Notes on an antibody Fv and a helical acidic surface

The surface covered by this binder is mostly helical, with a short loop at one edge, and it mixes acidic side chains with a few greasy ones. It belongs to a DUF3144 domain-containing protein from Gammaproteobacteria, and the binder is an antibody Fv made of a heavy (VH) and a light (VL) variable domain. Residues are numbered sequentially along each chain as shown.

Target: MTAPKTDDDLYWDQVDAFLEQANNACDNADPGVVAAALLNAAARFNAFVVAHASLDKKEFADDVEGTTHFISGRFRDQLKAHMEDYRDHYAELIGTREHPEG
Starting design: VH: EVKLLESGPGLVAPSESLSITCTISGFSITNQHFSWIRQPPGKGLEWLGVIYSGGSTRFNSLFKSRLSITRDNSKSQVFLEMDSLQTDDTAMYYCAKTTPYRGINYWGQGTSVTVSS VL: EIVMTQSPKFMSTSIGDRVNITCKATQNIKDYVTWYQQKPGQSPQALIFLAKFQSTGVPARFTGSGSGTDFTLTINNVKSEDLADYFCLQFYQTPLTFGSGTKLEIK

Predicted starting complex, target first:
């Protein structure tokens, strides 16, 4: 019997699961369309999480501007980090996939 | 009406333990996070720790060995326990609602704790 | 841990004046700052969150600015009810840490 998963393990398992689903969807759809769909879904679900954690409608309504700023800022930072990772490891991440073996 | 009410012993002898109950009314605490903060007389505020909606906790390392924070969602209560009190633990103690985008959002009324012989 | 250096510690001002209170962080904390007002005998009340967004019911004369390491709370057209202690909080990372506070008095 293994130890229960930590919150960090659960987070990364979920990230990996979403990425796997997106990669599989690219077999039958343009990757640009898949990326746009993911972005929309993420926006919708984050709005739900904020609403669910709010005291009431008034608090949620008053917080729309601040929470939109907060969540979009986190996304911007994550996107930049991943873009820089691709920049710094381009041959490893892209070149290997562009040159299939056997 | 939203209300956070701290209830504690008022006076504690040195080396004894402190227990404070925060009773919340006006909303469900099931999806909410709570911090404990204290304010010594004439001094700045000190964050003690947080308990998240799922029950996990984070503590200020300065107090970590002496602190316990727990919650009972069915009673709408959050609890602070602190061991081995000394006179410099004299302070106003607050519970407060905490969110990722505001930090500490809504404060209780506070309860005064004096540590003296 | 992140230290928030707040200034001034004490400020005496006249009704109608403009007041600036600053907090400086020891590292980049983006805009993860909340400003509080604590009137005598009361618990703190949030004024501004995420450096610039007003909390519900806060008068427009309270504004916040800054990002990174330098943050300012501005009180325009000071009124007698603004007599209070003011302080910042960083919530970029735990432990959460507060500025030392500014006591505002009306002369």
């Amino acid at each position: 019997m293994t130890a229960p998963k930590t919150d960090d393990d659960l987070y990364w398992d979920q990230v990996d699961a979403f990425l796997e689903q997106a990669n599989n969807a690219c077999d039958n759809a343009d990757p640009g369309v898949v990326a746009a769909a993911l972005l929309n879904a993420a926006a919708r679900f984050n709005a739900f999480v904020v609403a669910h954690a709010s005291l009431d409608k008034k608090e949620f309504a008053d917080d729309v501007e601040g929470t939109t700023h907060f969540i979009s800022g986190r996304f911007r930072d994550q996107l930049k980090a991943h873009m820089e990772d691709y920049r710094d490891h381009y041959a490893e991440l892209i070149g290997t996939r562009e040159h299939p073996e056997g | 009406e939203v209300k956070l009410l701290e209830s504690g012993p008022g006076l504690v002898a040195p080396s004894e333990s402190l227990s404070i109950t925060c009773t919340i009314s006006g909303f469900s605490i099931t999806n909410q996070h709570f911090s404990w903060i204290r304010q010594p007389p004439g001094k700045g505020l000190e964050w003690l720790g947080v308990i998240y909606s799922g029950g996990s906790t984070r503590f200020n390392s300065l107090f970590k060995s002496r602190l316990s924070i727990t919650r009972d969602n069915s009673k709408s209560q959050v609890f602070l326990e602190m061991d081995s009190l000394q006179t410099d633990d004299t302070a106003m103690y607050y519970c407060a609602k905490t969110t990722p985008y505001r930090g500490i959002n809504y404060w209780g009324q506070g309860t005064s704790v004096t540590v003296s012989s | 841990e992140i230290v928030m250096t707040q200034s001034p510690k004490f400020m005496s001002t006249s009704i109608g004046d403009r007041v600036n209170i600053t907090c400086k962080a020891t590292q980049n904390i983006k805009d993860y700052v909340t400003w509080y007002q604590q009137k005598p005998g009361q618990s703190p009340q949030a004024l501004i969150f995420l450096a610039k967004f007003q909390s519900t019911g806060v008068p427009a004369r309270f504004t916040g600015s800054g990002s990174g390491t330098d943050f300012t709370l501005t009180i325009n057209n000071v009124k007698s009810e603004d007599l209070a202690d003011y302080f910042c909080l960083q919530f970029y990372q735990t432990p959460l840490t507060f500025g030392s506070g500014t006591k505002l008095e009306i002369k």

On the target, Glu59, Asp62, Asp63, Glu65 and Asp77 supply negative charge, Phe70 and Leu55 supply greasy contact, and His52, His69 and Gly66 lie among them. In the starting model, VH covers the loop around Leu55 and reaches Glu59 and Asp63 with Lys97 and Arg102. VL covers Gly66, His69 and Phe70, and its Lys30 pairs with Asp77. VH Tyr101 touches Asp63, Thr67 and Phe70.

Structures and outcomes alike are computed, and no measurement has confirmed the direction of any binding change. Each step is compared with the baseline, the best design so far; a step that improves on it becomes the new baseline, and otherwise the baseline stays.

1. Step 1 makes one change, VH Asn31Thr, in CDR-H1. It is expected to leave affinity about the same, so the baseline stays. Asn31 hydrogen-bonds to target His52 and rests against it. Thr31 keeps the touch but loses the hydrogen bond. That bond probably adds little here, since a smaller polar side chain does about as well without it.

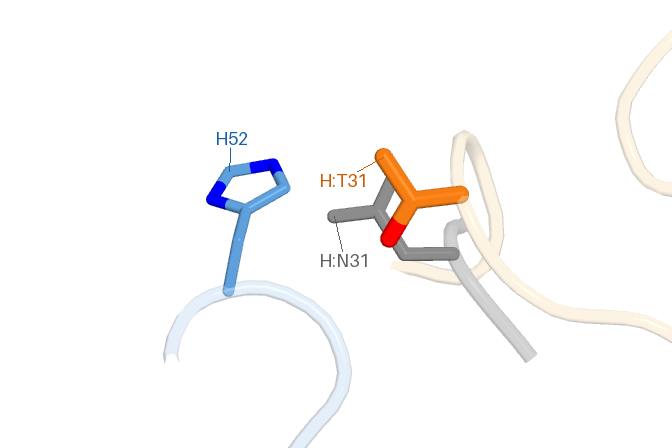
Close-up of VH Asn31Thr beside target His52, with the old side chain in gray, the new one in orange and the target residue in blue. Here and below, any dashes link polar atoms that lie close in one sampled model; the text follows the consensus of the predictions, so the two can differ.

2. Step 2 changes VL Phe49Tyr, a framework residue next to CDR-L2. The change is predicted to improve binding, and it is carried forward. Phe49 lies against target Gly66. Tyr49 keeps that contact and adds a hydrogen bond to Asp63. The likely reason is that tyrosine keeps the aromatic ring while its hydroxyl gives the acid a polar partner. Elsewhere, VH Asn105 loses its hydrogen bond to Glu59, evidently a tolerable loss.

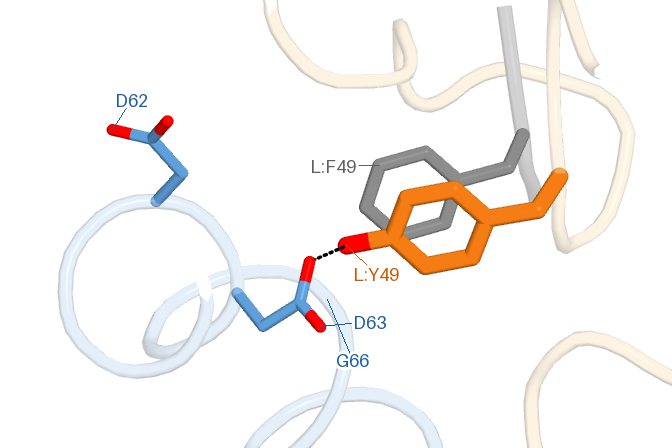
Close-up of VL Phe49Tyr with target residues Asp62, Asp63 and Gly66.

3. Step 3 changes VL Tyr32Ser, in CDR-L1. It is expected to hurt binding badly, and the baseline stays. Tyr32 lies against target Phe70, one aromatic side chain beside another. With serine the modelled pose is too uncertain to read contacts from. A plausible reading is that serine is too small and polar to replace the ring beside Phe70.

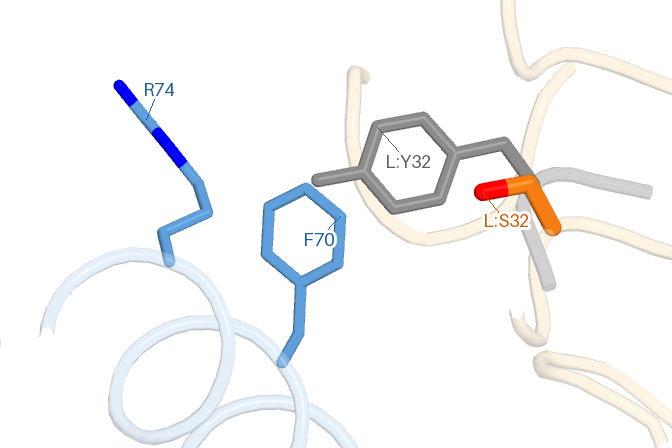
Close-up of VL Tyr32Ser with target residues Phe70 and Arg74.

4. Step 4 makes two changes together: VH Asn105Asp, in CDR-H3, and VL Ser55Ala, in CDR-L2. The pair is predicted to improve binding and becomes the baseline. At first sight this is surprising, because Asp105 places a negative charge near target Glu59, which is also negative, while residue 55 has no lasting contact with the target before or after. The gains appear elsewhere: VH Arg102 now pairs with Glu59 as well as Asp63, and VH Tyr106 reaches Leu55. VH Asn31 loses its contacts with His52, and VH Tyr101 its hydrogen bond to Asp63. The pair cannot be separated here, so neither change earns the credit.

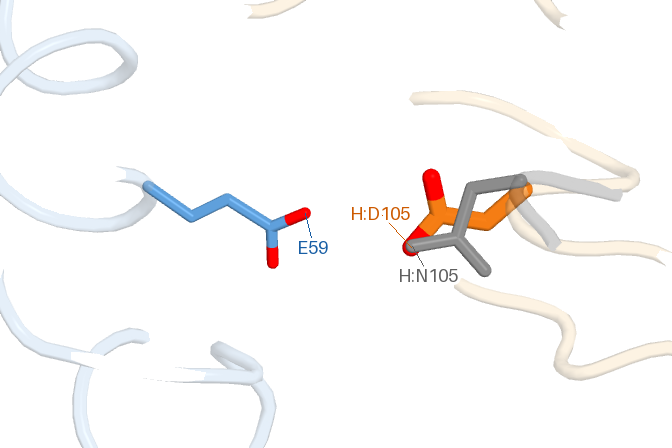
Close-up of VH Asn105Asp with target residue Glu59.

5. Step 5 changes VH Ser53Ala, in CDR-H2. The predicted effect is neutral, and the baseline stays. Neither serine nor alanine has a lasting contact with the target. Removing one hydroxyl from a side chain that touches nothing on the target would be expected to matter little.

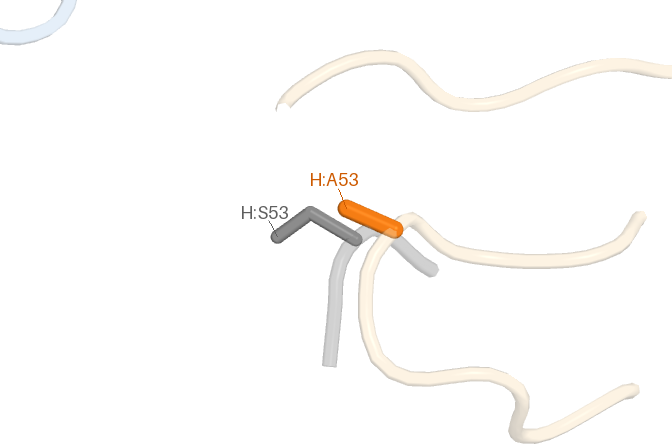
Close-up of VH Ser53Ala, where no target residue is close enough to be drawn.

6. Step 6 combines VH Arg102Lys, in CDR-H3, with VL Phe53Asp, in CDR-L2. Together they are predicted to impair binding severely, so the baseline stays. Before the step, Arg102 forms salt bridges with target Glu59 and Asp63, and Phe53 covers Glu65, Gly66 and His69. Afterwards neither new side chain has a pose that can be trusted. Lysine keeps the positive charge, whereas aspartate swaps a ring for a negative charge near Glu65, so suspicion falls on Asp53. This step alone cannot settle it.

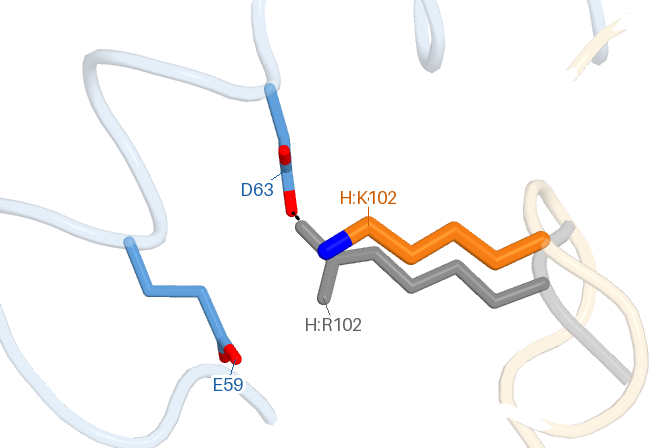
Close-up of VH Arg102Lys with target residues Glu59 and Asp63.

7. Step 7 changes VL Phe53Tyr, in CDR-L2. It is expected neither to help nor to hurt to any real degree, and the baseline stays. Tyr53 touches the same target residues as Phe53: Glu65, Gly66 and His69. The added hydroxyl gains no listed partner, which fits an unchanged outcome; the shared aromatic ring probably does the work.

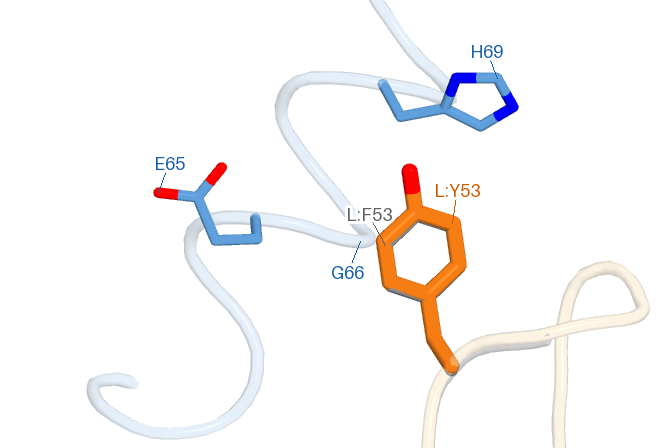
Close-up of VL Phe53Tyr with target residues Glu65, Gly66 and His69.

8. Step 8 pairs two VH changes, Phe27Trp in CDR-H1 and Tyr101Glu in CDR-H3. The predicted effect is strongly negative, and the baseline stays. Phe27 sits on target Leu55, and Tyr101 sits among Val50, Thr67 and Phe70. The new model is too uncertain to show where either replacement goes. Glutamate gives up an aromatic ring and adds negative charge to an interface already rich in acids, which may be the larger problem, but the tryptophan is not cleared.

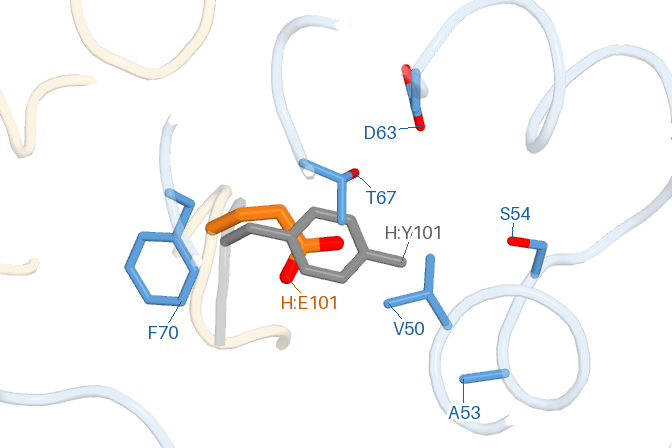
Close-up of VH Tyr101Glu with target residues Val50, Ala53, Ser54, Asp63, Thr67 and Phe70.

9. Step 9 changes VL Asp31Phe, in CDR-L1. This is expected to reduce affinity by a wide margin, and the baseline stays. Asp31 hydrogen-bonds to target His69. Phenylalanine has no polar group in its side chain to replace that bond, and it is much bulkier. Either difference could be to blame, and the uncertain pose does not let us choose.

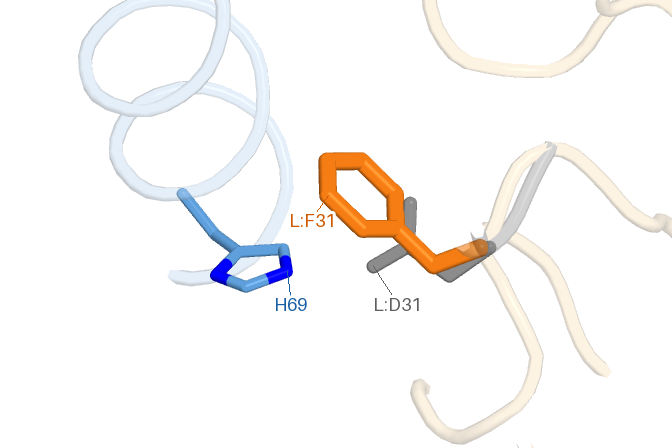
Close-up of VL Asp31Phe with target residue His69.

10. Step 10 changes VH Tyr101Met, in CDR-H3. Predicted binding is greatly impaired, and the baseline stays. Met101 still touches target Thr67 and Phe70 but no longer Val50. The effect also spreads: VH Gln32 and VH Lys97 lose their hydrogen bonds to the backbone of His52 and Ala53, respectively. Methionine is greasy but not aromatic, so greasiness alone seems insufficient at this position.

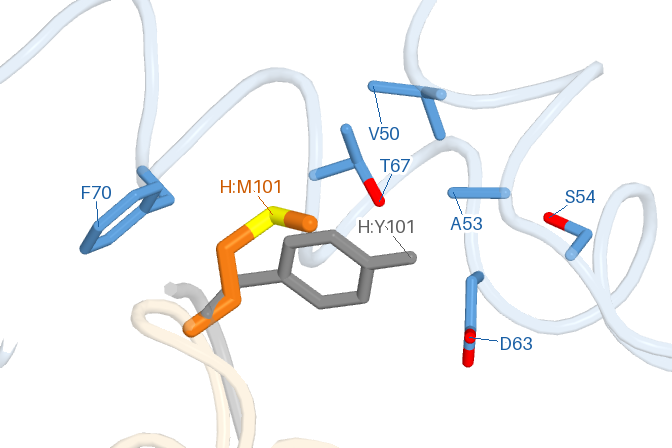
Close-up of VH Tyr101Met with target residues Val50, Ala53, Ser54, Asp63, Thr67 and Phe70.

11. Step 11 combines VH Asn31Ser, in CDR-H1, with VL Tyr49Thr, in the framework beside CDR-L2. The pair is expected to hurt binding badly, and the baseline stays. Ser31 gains a hydrogen bond to the backbone of target His52, where Asn31 had only a marginal contact. Tyr49 had bonded to Asp63 and rested against Asp63 and Gly66; Thr49 holds no lasting contact. The loss of the tyrosine is the likelier cause, though the changes were made together.

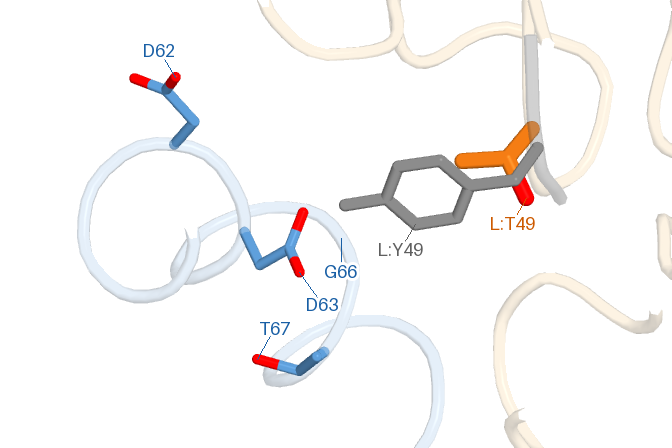
Close-up of VL Tyr49Thr with target residues Asp62, Asp63, Gly66 and Thr67.

12. Step 12 changes VL Tyr49Phe, restoring the starting residue within the current baseline. It is predicted to impair binding severely, and the baseline stays. Phe49 still rests against target Asp63 and Gly66, but the hydrogen bond to Asp63 is gone. Since phenylalanine differs from tyrosine only by the hydroxyl, that group is probably what matters. This agrees with step 2, where adding it was expected to help.

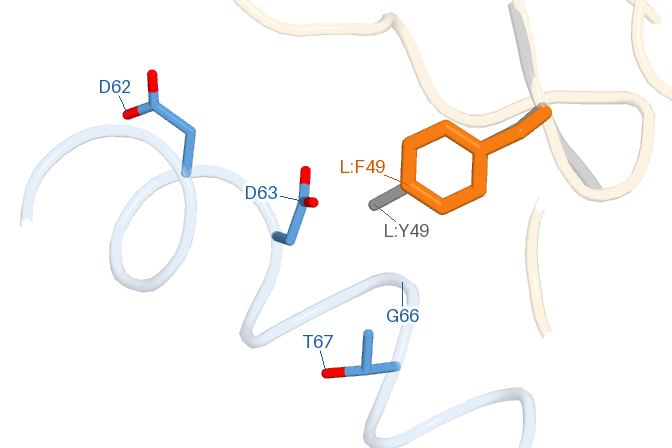
Close-up of VL Tyr49Phe with target residues Asp62, Asp63, Gly66 and Thr67.

13. Step 13 changes VH Asp105Gly, in CDR-H3. Affinity is expected to hold steady, and the baseline stays. Gly105 has no side chain, so the negative charge near target Glu59 disappears along with any contact. VH Tyr101 also loses its touch on Val50, without an evident penalty. The charge at 105 therefore seems to count for little in this design, and the source of the gain in step 4 stays open.

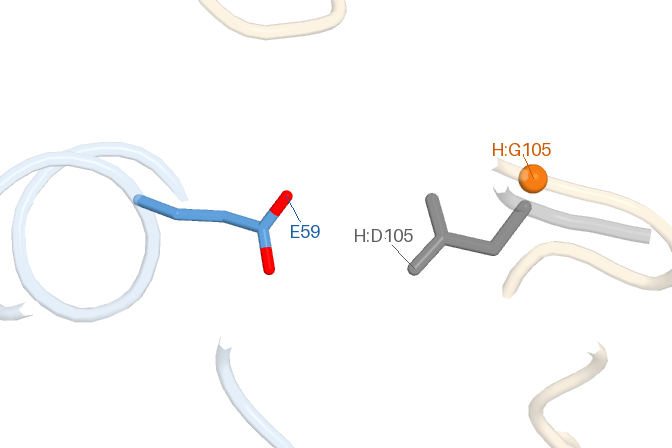
Close-up of VH Asp105Gly with target residue Glu59.

14. Step 14 pairs VH Tyr106Glu, in CDR-H3, with VL Phe53Asn, in CDR-L2. Together they are expected to reduce affinity sharply, and the baseline stays. Tyr106 lies against target Leu55, while Phe53 covers Glu65, Gly66 and His69. Both replacements are polar and lack a ring, a poor match for those contacts. The new pose is not dependable, and the blame cannot be divided between them.

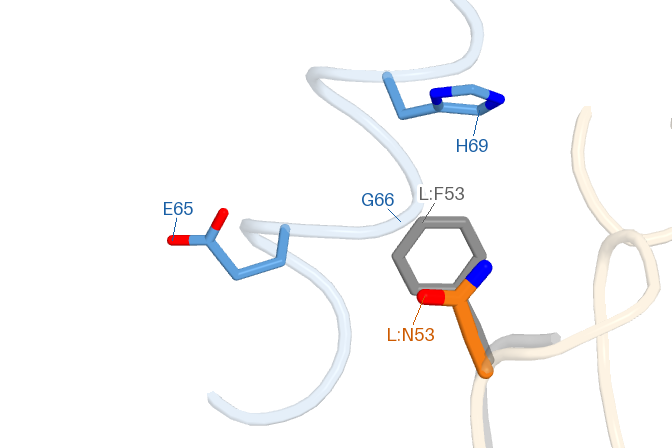
Close-up of VL Phe53Asn, laid onto the earlier design's pose, with target residues Glu65, Gly66 and His69.

15. Step 15 changes VH Arg102Lys on its own. It is predicted to improve binding and becomes the baseline. Lys102 forms the same salt bridges as Arg102, to target Glu59 and Asp63. Keeping the positive charge explains why the change is tolerated, but the contacts do not show why lysine should do better. The result also throws light on step 6: with Arg102Lys favorable alone in that same baseline, Phe53Asp is the probable cause of the damage there.

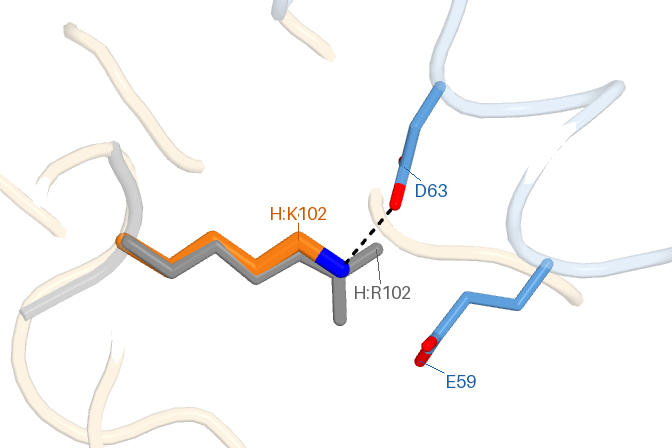
Close-up of VH Arg102Lys with target residues Glu59 and Asp63.

16. Step 16 changes VH Tyr101Leu, in CDR-H3. The predicted effect is negative and large, so the baseline stays. Leu101 touches target Asp63 and Phe70 but gives up Val50 and Thr67. VH Lys97 again loses its hydrogen bond to the backbone of Ala53. As with methionine in step 10, a greasy side chain without a ring appears unable to stand in for tyrosine.

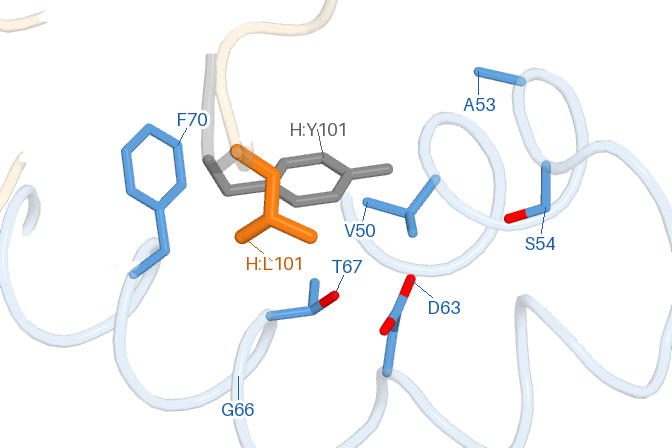
Close-up of VH Tyr101Leu with target residues Val50, Ala53, Ser54, Asp63, Gly66, Thr67 and Phe70.

17. Step 17 tries VL Phe53Tyr again, now with Lys102 in VH. Once more, no real change in affinity is expected, and the baseline stays. Tyr53 meets the same target residues as Phe53, namely Glu65, Gly66 and His69. The two aromatic residues appear interchangeable here in either setting.

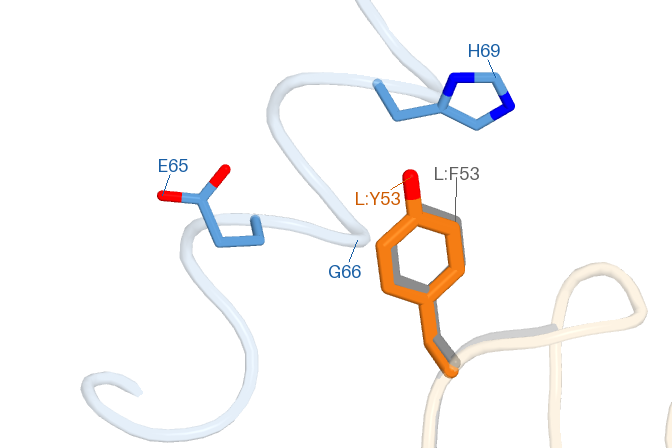
Close-up of VL Phe53Tyr, tried with Lys102 in VH, with target residues Glu65, Gly66 and His69.

18. Step 18 combines VH Tyr101Glu, in CDR-H3, with VL Phe53Trp, in CDR-L2. The pair is predicted to impair binding severely, and the baseline stays. Trp53 keeps the contacts of Phe53 with the target, while Glu101 still touches Thr67 and Phe70 but loses Val50. Glutamate, with its charge and no ring, is the likelier culprit, since every non-aromatic residue tried at 101 goes with a large predicted loss. Tryptophan at 53 remains untested alone.

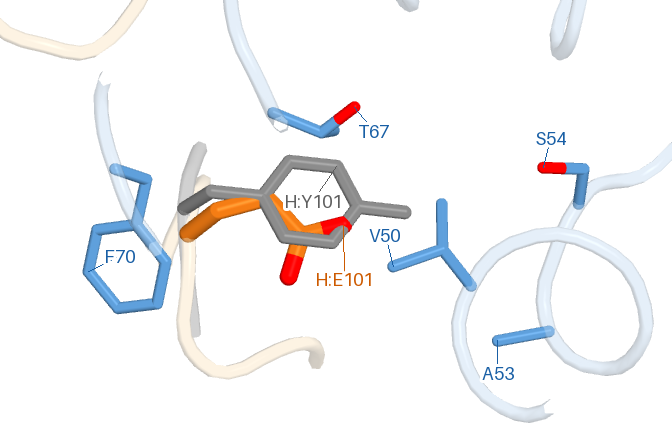
Close-up of VH Tyr101Glu with target residues Val50, Ala53, Ser54, Thr67 and Phe70.

The steps end here, and the best design is the baseline set in step 15. It differs from the start by VL Phe49Tyr, VH Asn105Asp, VL Ser55Ala and VH Arg102Lys. Its binding is predicted to be far better than that of the starting design, although the modelled interface is only moderately certain.

Final design: VH: EVKLLESGPGLVAPSESLSITCTISGFSITNQHFSWIRQPPGKGLEWLGVIYSGGSTRFNSLFKSRLSITRDNSKSQVFLEMDSLQTDDTAMYYCAKTTPYKGIDYWGQGTSVTVSS VL: EIVMTQSPKFMSTSIGDRVNITCKATQNIKDYVTWYQQKPGQSPQALIYLAKFQATGVPARFTGSGSGTDFTLTINNVKSEDLADYFCLQFYQTPLTFGSGTKLEIK

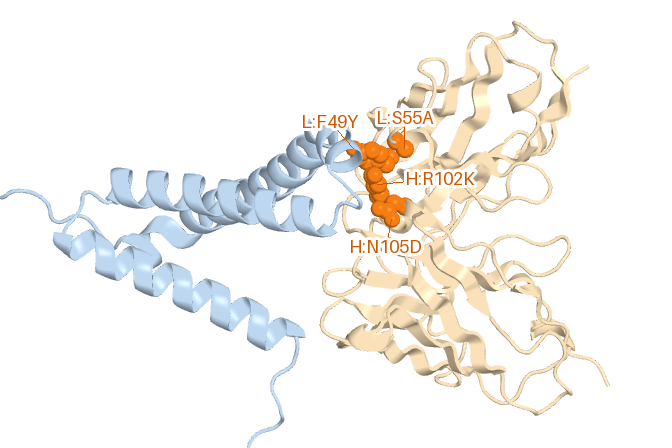
The whole final complex, with the target in pale blue, the binder in pale orange and the side chains that differ from the start as orange spheres.

What does this target want from a binder? The predictions favor aromatic side chains around Phe70 and its neighbors. VH Tyr101 is the clearest case: methionine and leucine each bring a large predicted loss, and glutamate appears only in pairs that fare as badly. Its hydrogen bond to Asp63 seems dispensable, since that bond vanishes in step 4 while the design improves. VL Tyr32 also looks important, though only serine was tried. At VL 53, phenylalanine and tyrosine serve equally well, while aspartate and asparagine are best avoided, with the caution that both came with a second change.

The acids want polar or positive partners. VL Tyr49 offers both a ring and a hydroxyl near Asp63, and the hydroxyl appears to matter. VH 102 needs a positive charge facing Glu59 and Asp63, with lysine favored over arginine. VL Asp31, beside His69, should not become phenylalanine.

Other places are more forgiving. VH 53 accepts alanine, VH 105 accepts glycine in place of aspartate, and VH 31 accepts threonine in the starting design. VL Ser55Ala is known only as part of a favorable pair. VH Lys97 and VL Lys30 also meet the target's polar or acidic surface, but neither was varied, so their importance remains a guess. The broad advice the predictions favor is to keep the rings over Phe70 and Gly66, keep positive charge opposite the acids, and avoid putting negative charge or small polar residues where an aromatic side chain already fits.